Side-chain swaps in a nanobody against an acyl carrier protein

The target is an acyl carrier protein from Micromonospora echinofusca. Its site is a leucine-rich helical surface bordered by loops that carry several aspartates.

Target sequence: MTGAAEGAEDSHQRILVALVRARGFPQADGDDDLLALGLTSLDLLQLGADIEKEFGVPVDLGVLLAAPSIDSLAGVLRGGAQDEAAAT

Starting nanobody sequence: QVQLQESGGGLVQAGGSLRLSCAASEHDTDIRISGWFRQAPGKEREFVAAIFLSGGATYYADSVKGRFTISRDNAKRTQYLQMSSLKPEDTAVYYCAAITAGSSRRPNPNSRYWGQGTQVTVSS

Folding the sequences together gives this model.
Amino acid sequence: MTGAAEGAEDSHQRILVALVRARGFPQADGDDDLLALGLTSLDLLQLGADIEKEFGVPVDLGVLLAAPSIDSLAGVLRGGAQDEAAAT
Amino acid sequence: QVQLQESGGGLVQAGGSLRLSCAASEHDTDIRISGWFRQAPGKEREFVAAIFLSGGATYYADSVKGRFTISRDNAKRTQYLQMSSLKPEDTAVYYCAAITAGSSRRPNPNSRYWGQGTQVTVSS
């Protein structure tokens, strides 16, 4: 039974952690702050491009900077898409 | 703890210019990134510009590229947003932001600081 591993928030969080790890931060997990992990401005821009490619949602630098953790970012990306849909 | 105070907002005609300023209080917390966000009535807060204190790299939202310039005077702990070729769509409350990184990998509730905002109104 894989119920604990599946869900929209789990999926976003899992993929985001994988993207951050692929950028050279293999110790990253959902509780980590991207800046405290040591991502540079270039890393953040490249991460934003990776996220857009993966989720099909444009991600600007401000979204990345405002989120205090990868879990928070996962929530913002999911909620941002929902907020945009709700606004329509 | 960082305290931020914006100034320089106001009413300006389309095509005009404004310069926003944001002064940060000095505390033991190191600011790594300074930025500006804005929020129009009924809309989500959106990113405008950021400057990374290490290296001085600047970044802009597509909607303001070529019209706005962020800068920082580190000695005065003050950041600026020079806004040119203003459009009615730029009307919003502008918030300056300071982003710190603590010594811990985990988020700190005081790692993202926001000013109280300054109104910019661009009349057509």

Residues are numbered sequentially along each chain, not by an antibody scheme. All structures are computed, and each outcome comes from comparing predicted interfaces rather than from measurement. Every step modifies the working design, the best one so far.

In the starting complex, binder I33, I99 and A101 gather around target L35, with both isoleucines also reaching target L65. Binder framework residues F37 and F47 cover the target stretch from D60 to G62. In CDR2, F52 meets target S41 and L44, while Y59 meets target S41, L45 and L61. In CDR3, R105 and R112 form salt bridges with target D32 and D33, respectively.

Step 1 swaps R to Y at position 32 and A to T at position 57, and predicted binding is much weaker. The original residues only graze target L35 and S41, respectively, yet the variant cannot be placed reliably on the target. Such faint contacts do not explain the loss.

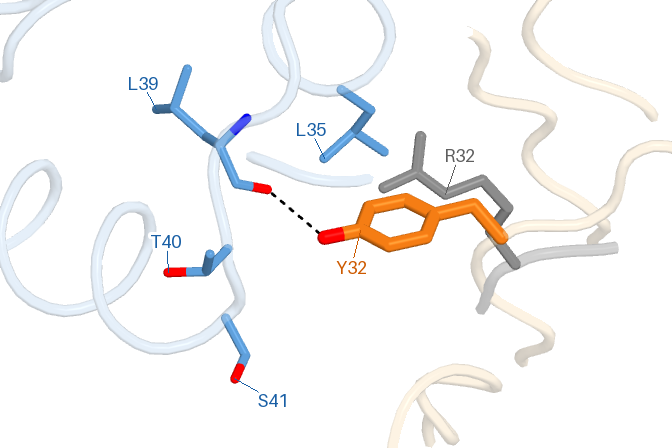
R to Y at binder position 32, with the old side chain gray, the new one orange, and target L35, L39, T40 and S41 blue. Throughout, dashed lines are the polar contacts of just the one model drawn; only those that persist from model to model count as bonds in the text.

Step 2, R to Y at position 106, is predicted to be damaging. This CDR3 arginine brushes target D31, and with tyrosine the binding arrangement becomes uncertain. Removing a positive charge beside an acidic loop may be the cost.

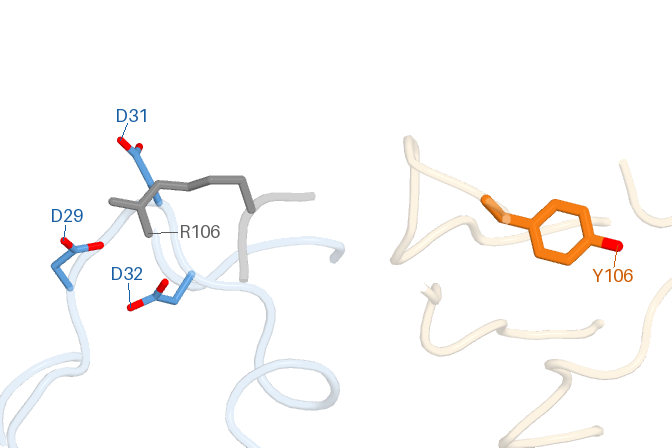
R to Y at position 106, overlaid on the earlier pose, with target D29, D31 and D32.

In step 3, Y to N at position 59 and R to K at position 112 send computed binding sharply down. Binder Y59 hydrogen-bonds to target S41 and lies against leucines, while binder R112 supplements its salt bridge with hydrogen bonds to the backbone of target L65 and A67. The variant has no dependable placement. Both replacements are shorter and may fall short of these partners, but their effects cannot be separated here.

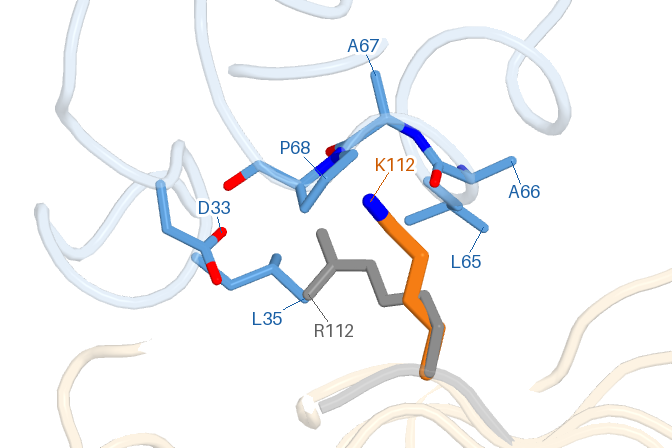
R to K at position 112, overlaid on the earlier pose, with target D33, L35 and L65 to P68.

Step 4 pairs R to L at position 32 with R to W at position 112, and the variant is predicted to bind far worse. No convincing complex emerges. Tryptophan cannot form a salt bridge with target D33, a plausible cause, although the leucine may contribute too. The starting sequence remains the working design.

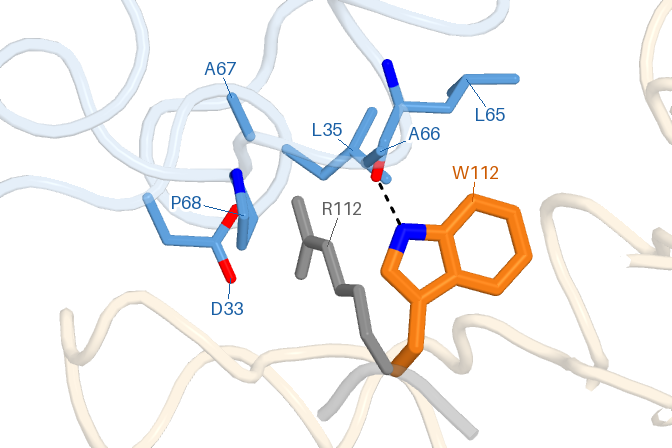
R to W at position 112, beside target D33, L35 and L65 to P68.

Step 5 swaps I to V at position 33 and T to I at position 100, and predicted binding is stronger. The smaller valine keeps contact with target L65 but gives up L35, and binder F52 now reaches target L65. Position 100 has no consistent target contact before or after. Trimming position 33 may let the hydrophobic surfaces settle together, though neither swap is tested alone. Both are carried forward.

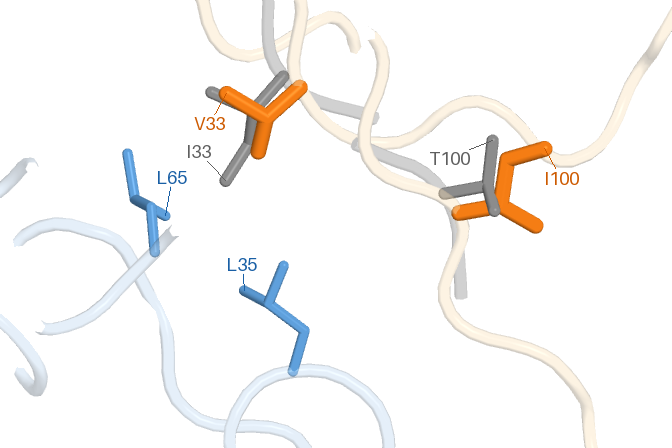
I to V at position 33 and T to I at position 100, with target L35 and L65.

With G to E at position 55 and S to K at position 104, in step 6, computed binding goes up. The glycine has no lasting partner, whereas glutamate hydrogen-bonds to target S41. The serine only skims target A36, whereas lysine lies against target D32 and forms a salt bridge with it. Binder V33 also picks up target L35. The longer side chains appear to reach polar groups around the hydrophobic patch, and the pair enters the working design.

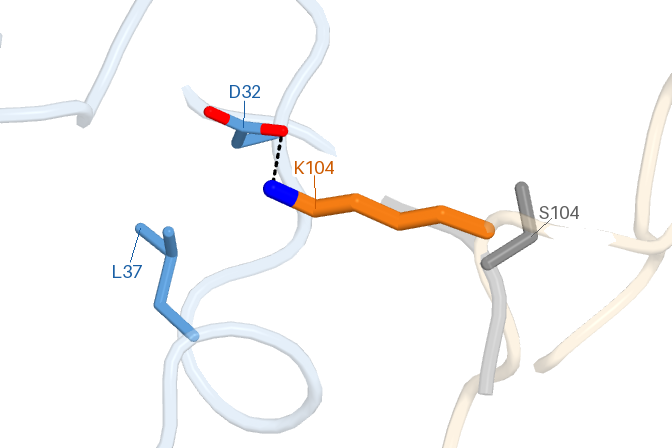
S to K at position 104, near target D32 and L37.

Step 7, F to Q at position 52, is predicted to be severely damaging. In the working design, the phenyl ring nestles among target S41, L44, L61 and L65. With glutamine, the nanobody's position is no longer well defined. A flexible polar amide is probably a poor substitute for a broad nonpolar ring in this cluster of leucines.

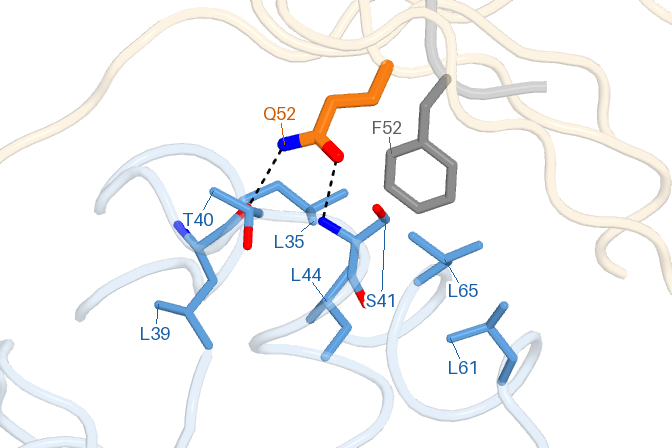
F to Q at position 52, among target residues including S41, L44, L61 and L65.

Step 8 combines R to N at position 32 with E to D at position 55, and predicted binding is far weaker. The asparagine hydrogen-bonds to the backbone of target L35 and L39, and the aspartate retains the bond to target S41. However, the nanobody shifts: binder V33, F37 and F52 lose target L65, G62 and L61, respectively, while binder F37 gains target A66 and binder F47 gains target L65. The new bonds apparently do not compensate for the rearranged packing.

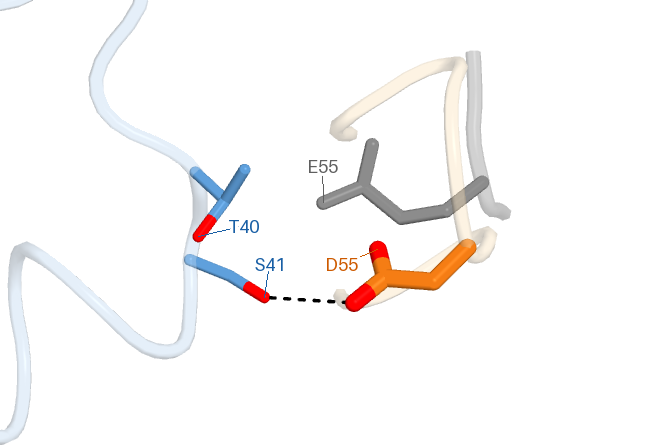
E to D at position 55, beside target T40 and S41.

In step 9, R to N at position 32 comes with I to G at position 99, and computed binding drops steeply. The asparagine again bonds to the backbone of target L35. Glycine, however, hardly meets that leucine, whereas isoleucine covers both it and target L65. The nanobody moves, separating binder V33 from target L65 and binder F37 from target G62. A gap in the hydrophobic contact is a likely contributor, though not an isolated one.

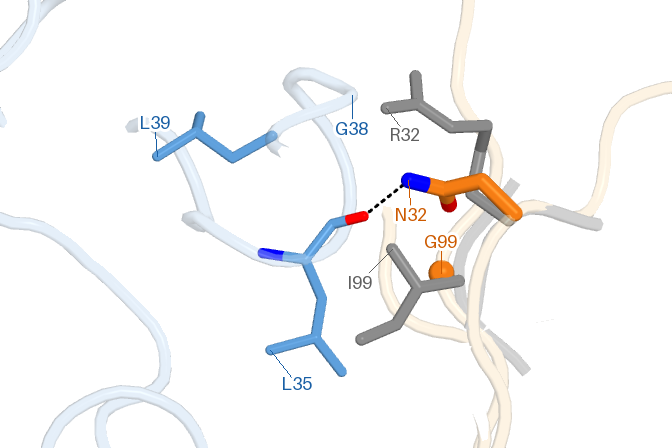
I to G at position 99 and R to N at position 32, with the old binder overlaid on the new pose near target L35, G38 and L39.

Step 10 swaps F to Y at position 52 and K to Y at position 104, giving a design predicted to bind much worse. Binder Y52 keeps target S41 and L65 but trades L44 and L61 for L35 and T40. Binder Y104 rests on target Q27 and L37, and its position loses the salt bridge to target D32. Either the displaced ring or the missing charge could be responsible.

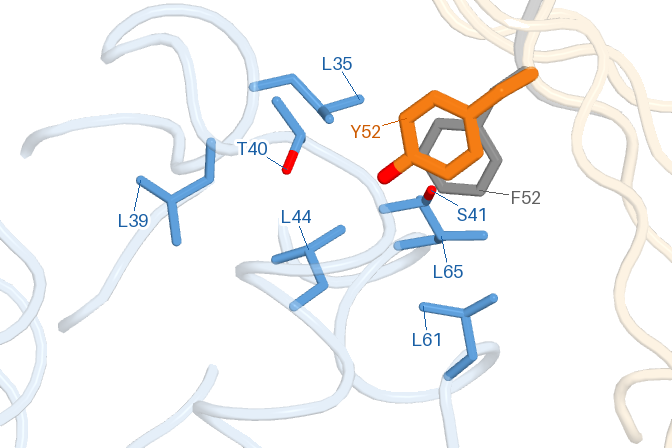
F to Y at position 52, with target residues including L35, T40, S41, L44, L61 and L65.

Step 11, F to Y at position 52 with Y to F at position 59, is predicted to be highly damaging. In effect, a hydroxyl moves from one ring to the other. Binder Y52 touches target T40, S41 and L44 but loses L61 and L65. Binder F59 preserves its packing but cannot hydrogen-bond to target S41. The hydroxyl seems better suited to position 59, although the paired swaps leave each share unknown.

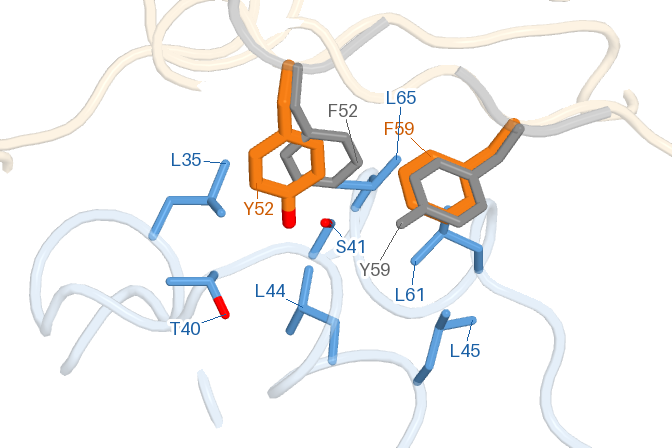
F to Y at position 52 and Y to F at position 59, with target residues including S41, L44, L45, L61 and L65.

Step 12, A to P at position 101, is predicted to be advantageous. In the current working design the alanine makes no persistent contact, whereas proline sits against target L35 and A36. Its compact ring adds nonpolar surface and may also stiffen CDR3 in a suitable shape. The swap is kept.

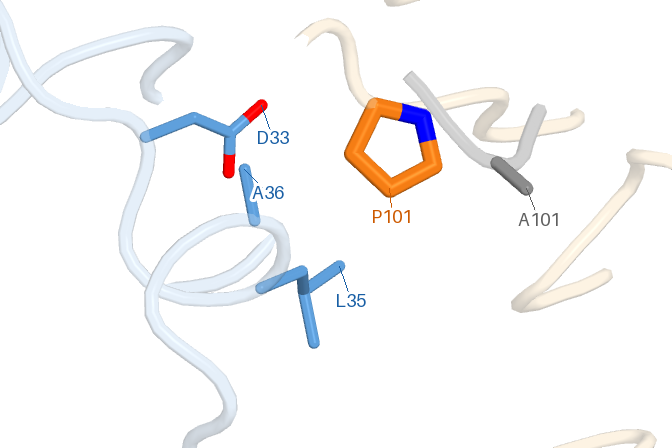
A to P at position 101, with the old binder overlaid on the new pose near target D33, L35 and A36.

Step 13 swaps P to Q at position 101, and computed binding goes down. Glutamine does not maintain the contacts with target L35 and A36. A hydrogen bond that binder R32 makes to the backbone of target L35 in the working design also disappears. This suggests that proline both packs directly and helps to position nearby residues.

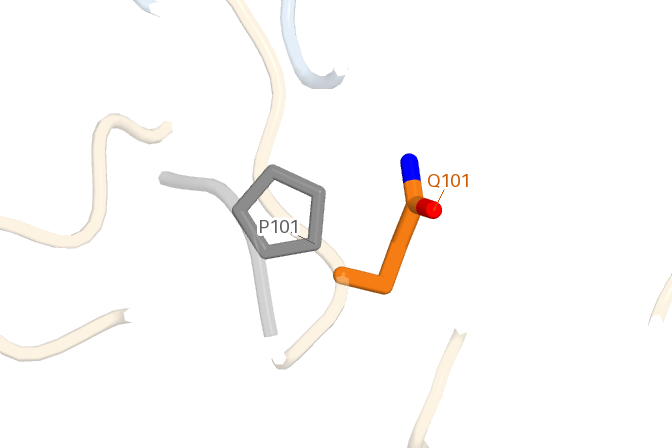
P to Q at position 101, with the old binder overlaid on the new pose and no target residue near enough to draw.

After P to M at position 101 and R to Y at position 112, in step 14, predicted binding is much weaker. Methionine leaves target L35 and only brushes A36. Tyrosine touches target L65 and A66 and bonds to their backbone, but offers no salt bridge to target D33. Binder F47 also loses target L61, and binder K104 loses a salt bridge it has acquired with target D29. Lost charge pairing and looser packing may both matter.

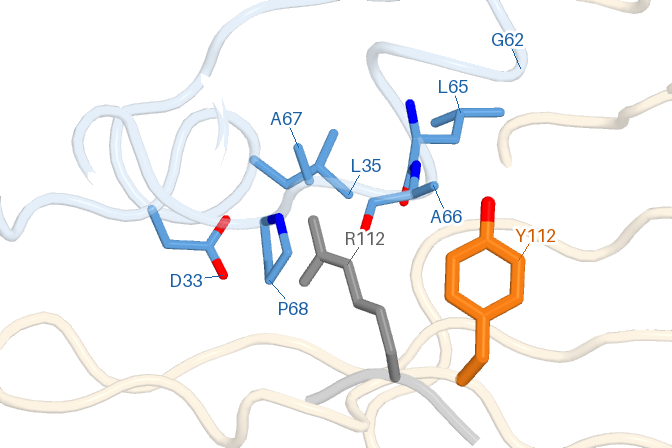
R to Y at position 112, with target D33, L35, G62 and L65 to P68.

Step 15 introduces E to S at position 55 and A to I at position 57, and the variant is predicted to bind worse. Binder E55 by now hydrogen-bonds to both the side chain and the backbone of target S41, and serine, probably too short, loses these bonds. Isoleucine grazes target S41 just as alanine does, so its added bulk brings no evident compensation.

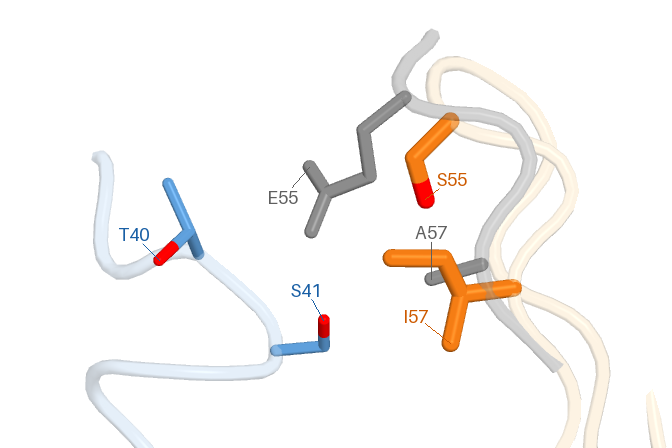
E to S at position 55 and A to I at position 57, beside target T40 and S41.

In step 16, V to F at position 33 and R to M at position 112 bring computed binding down a long way. The variant finds no reliable placement. Phenylalanine may crowd target L35 and L65 where valine fits, and methionine has neither the charge nor the side-chain hydrogen-bond donors of arginine.

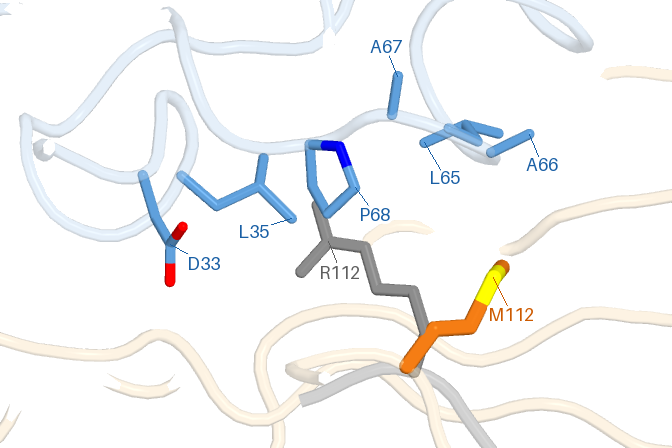
R to M at position 112, near target D33, L35 and L65 to P68.

Step 17 swaps R to K at position 32 and F to Y at position 52, and predicted binding is weaker. Lysine preserves the bond to the backbone of target L35. Tyrosine keeps only target S41, losing L44, L61 and L65, and binder E55 loses its bond to the backbone of target S41. Every tyrosine variant at position 52 sheds target L61, which suggests a poorly accommodated hydroxyl, although this swap always has a companion.

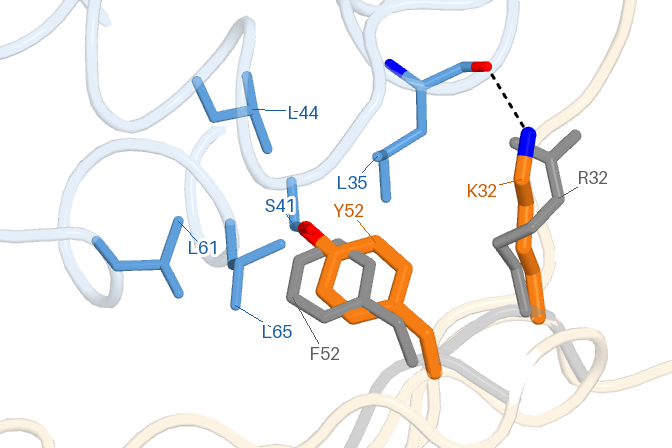
F to Y at position 52 and R to K at position 32, with target L35, S41, L44, L61 and L65.

Step 18 swaps R to K at position 112 alone, and the design is predicted to bind far worse. Lysine retains the salt bridge to target D33, the bond to the L65 backbone and the contact with A66. It loses the bond to the backbone of target A67 and the packing against P68. Positive charge thus appears insufficient: arginine's longer reach and flat guanidinium group probably let it engage the aspartate and the neighbouring backbone together.

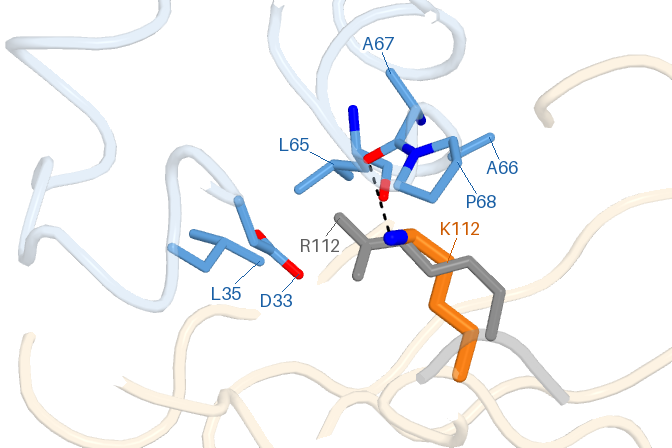
R to K at position 112, beside target D33, L35 and L65 to P68.

The best design overall is the one from step 12, whose predicted binding is much stronger than that of the start and whose interface is modelled with confidence. It carries I to V at position 33, G to E at position 55, T to I at position 100, A to P at position 101 and S to K at position 104.

Final nanobody sequence: QVQLQESGGGLVQAGGSLRLSCAASEHDTDIRVSGWFRQAPGKEREFVAAIFLSEGATYYADSVKGRFTISRDNAKRTQYLQMSSLKPEDTAVYYCAAIIPGSKRRPNPNSRYWGQGTQVTVSS

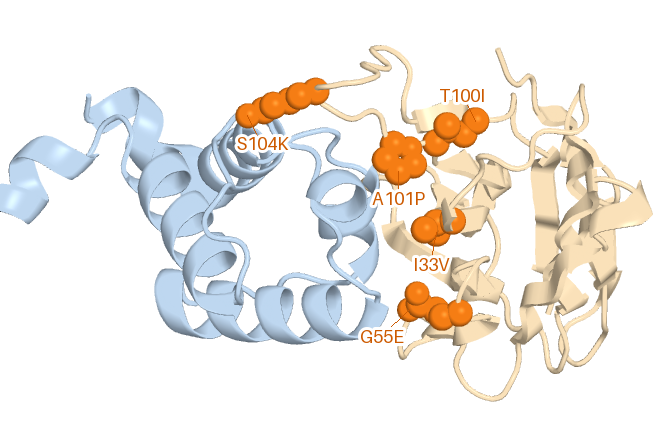
The final complex, with the target pale blue, the binder pale orange and side chains that differ from the start as orange spheres.

Against this target, the predictions favor a close-fitting nonpolar centre. Binder F52 sits among target L44, L61 and L65, binder V33 and I99 cover target L35 and L65, and binder P101 extends the patch to target A36. Binder F37 and F47 pack around target G62 but are never varied. At the rim, the predictions favor polar side chains with enough reach: binder E55 and Y59 for target S41, binder K104 for target D29 and D32, and arginine specifically at position 112 for target D33 and the backbone of L65 and A67. The evidence is clearest for binder F52, P101 and R112, each tested by a single swap, while the other preferences rest on pairs.

The predictions disfavor polar groups at position 52, long flexible replacements for proline at 101, and every substitute tried at 112, even lysine. Paired swaps also caution against bulk at 33, glycine at 99 and shorter side chains at 55. Light contact does not make a position safe to change, since predicted binding is weaker with tyrosine in place of binder R106 and in every pair that replaces binder R32.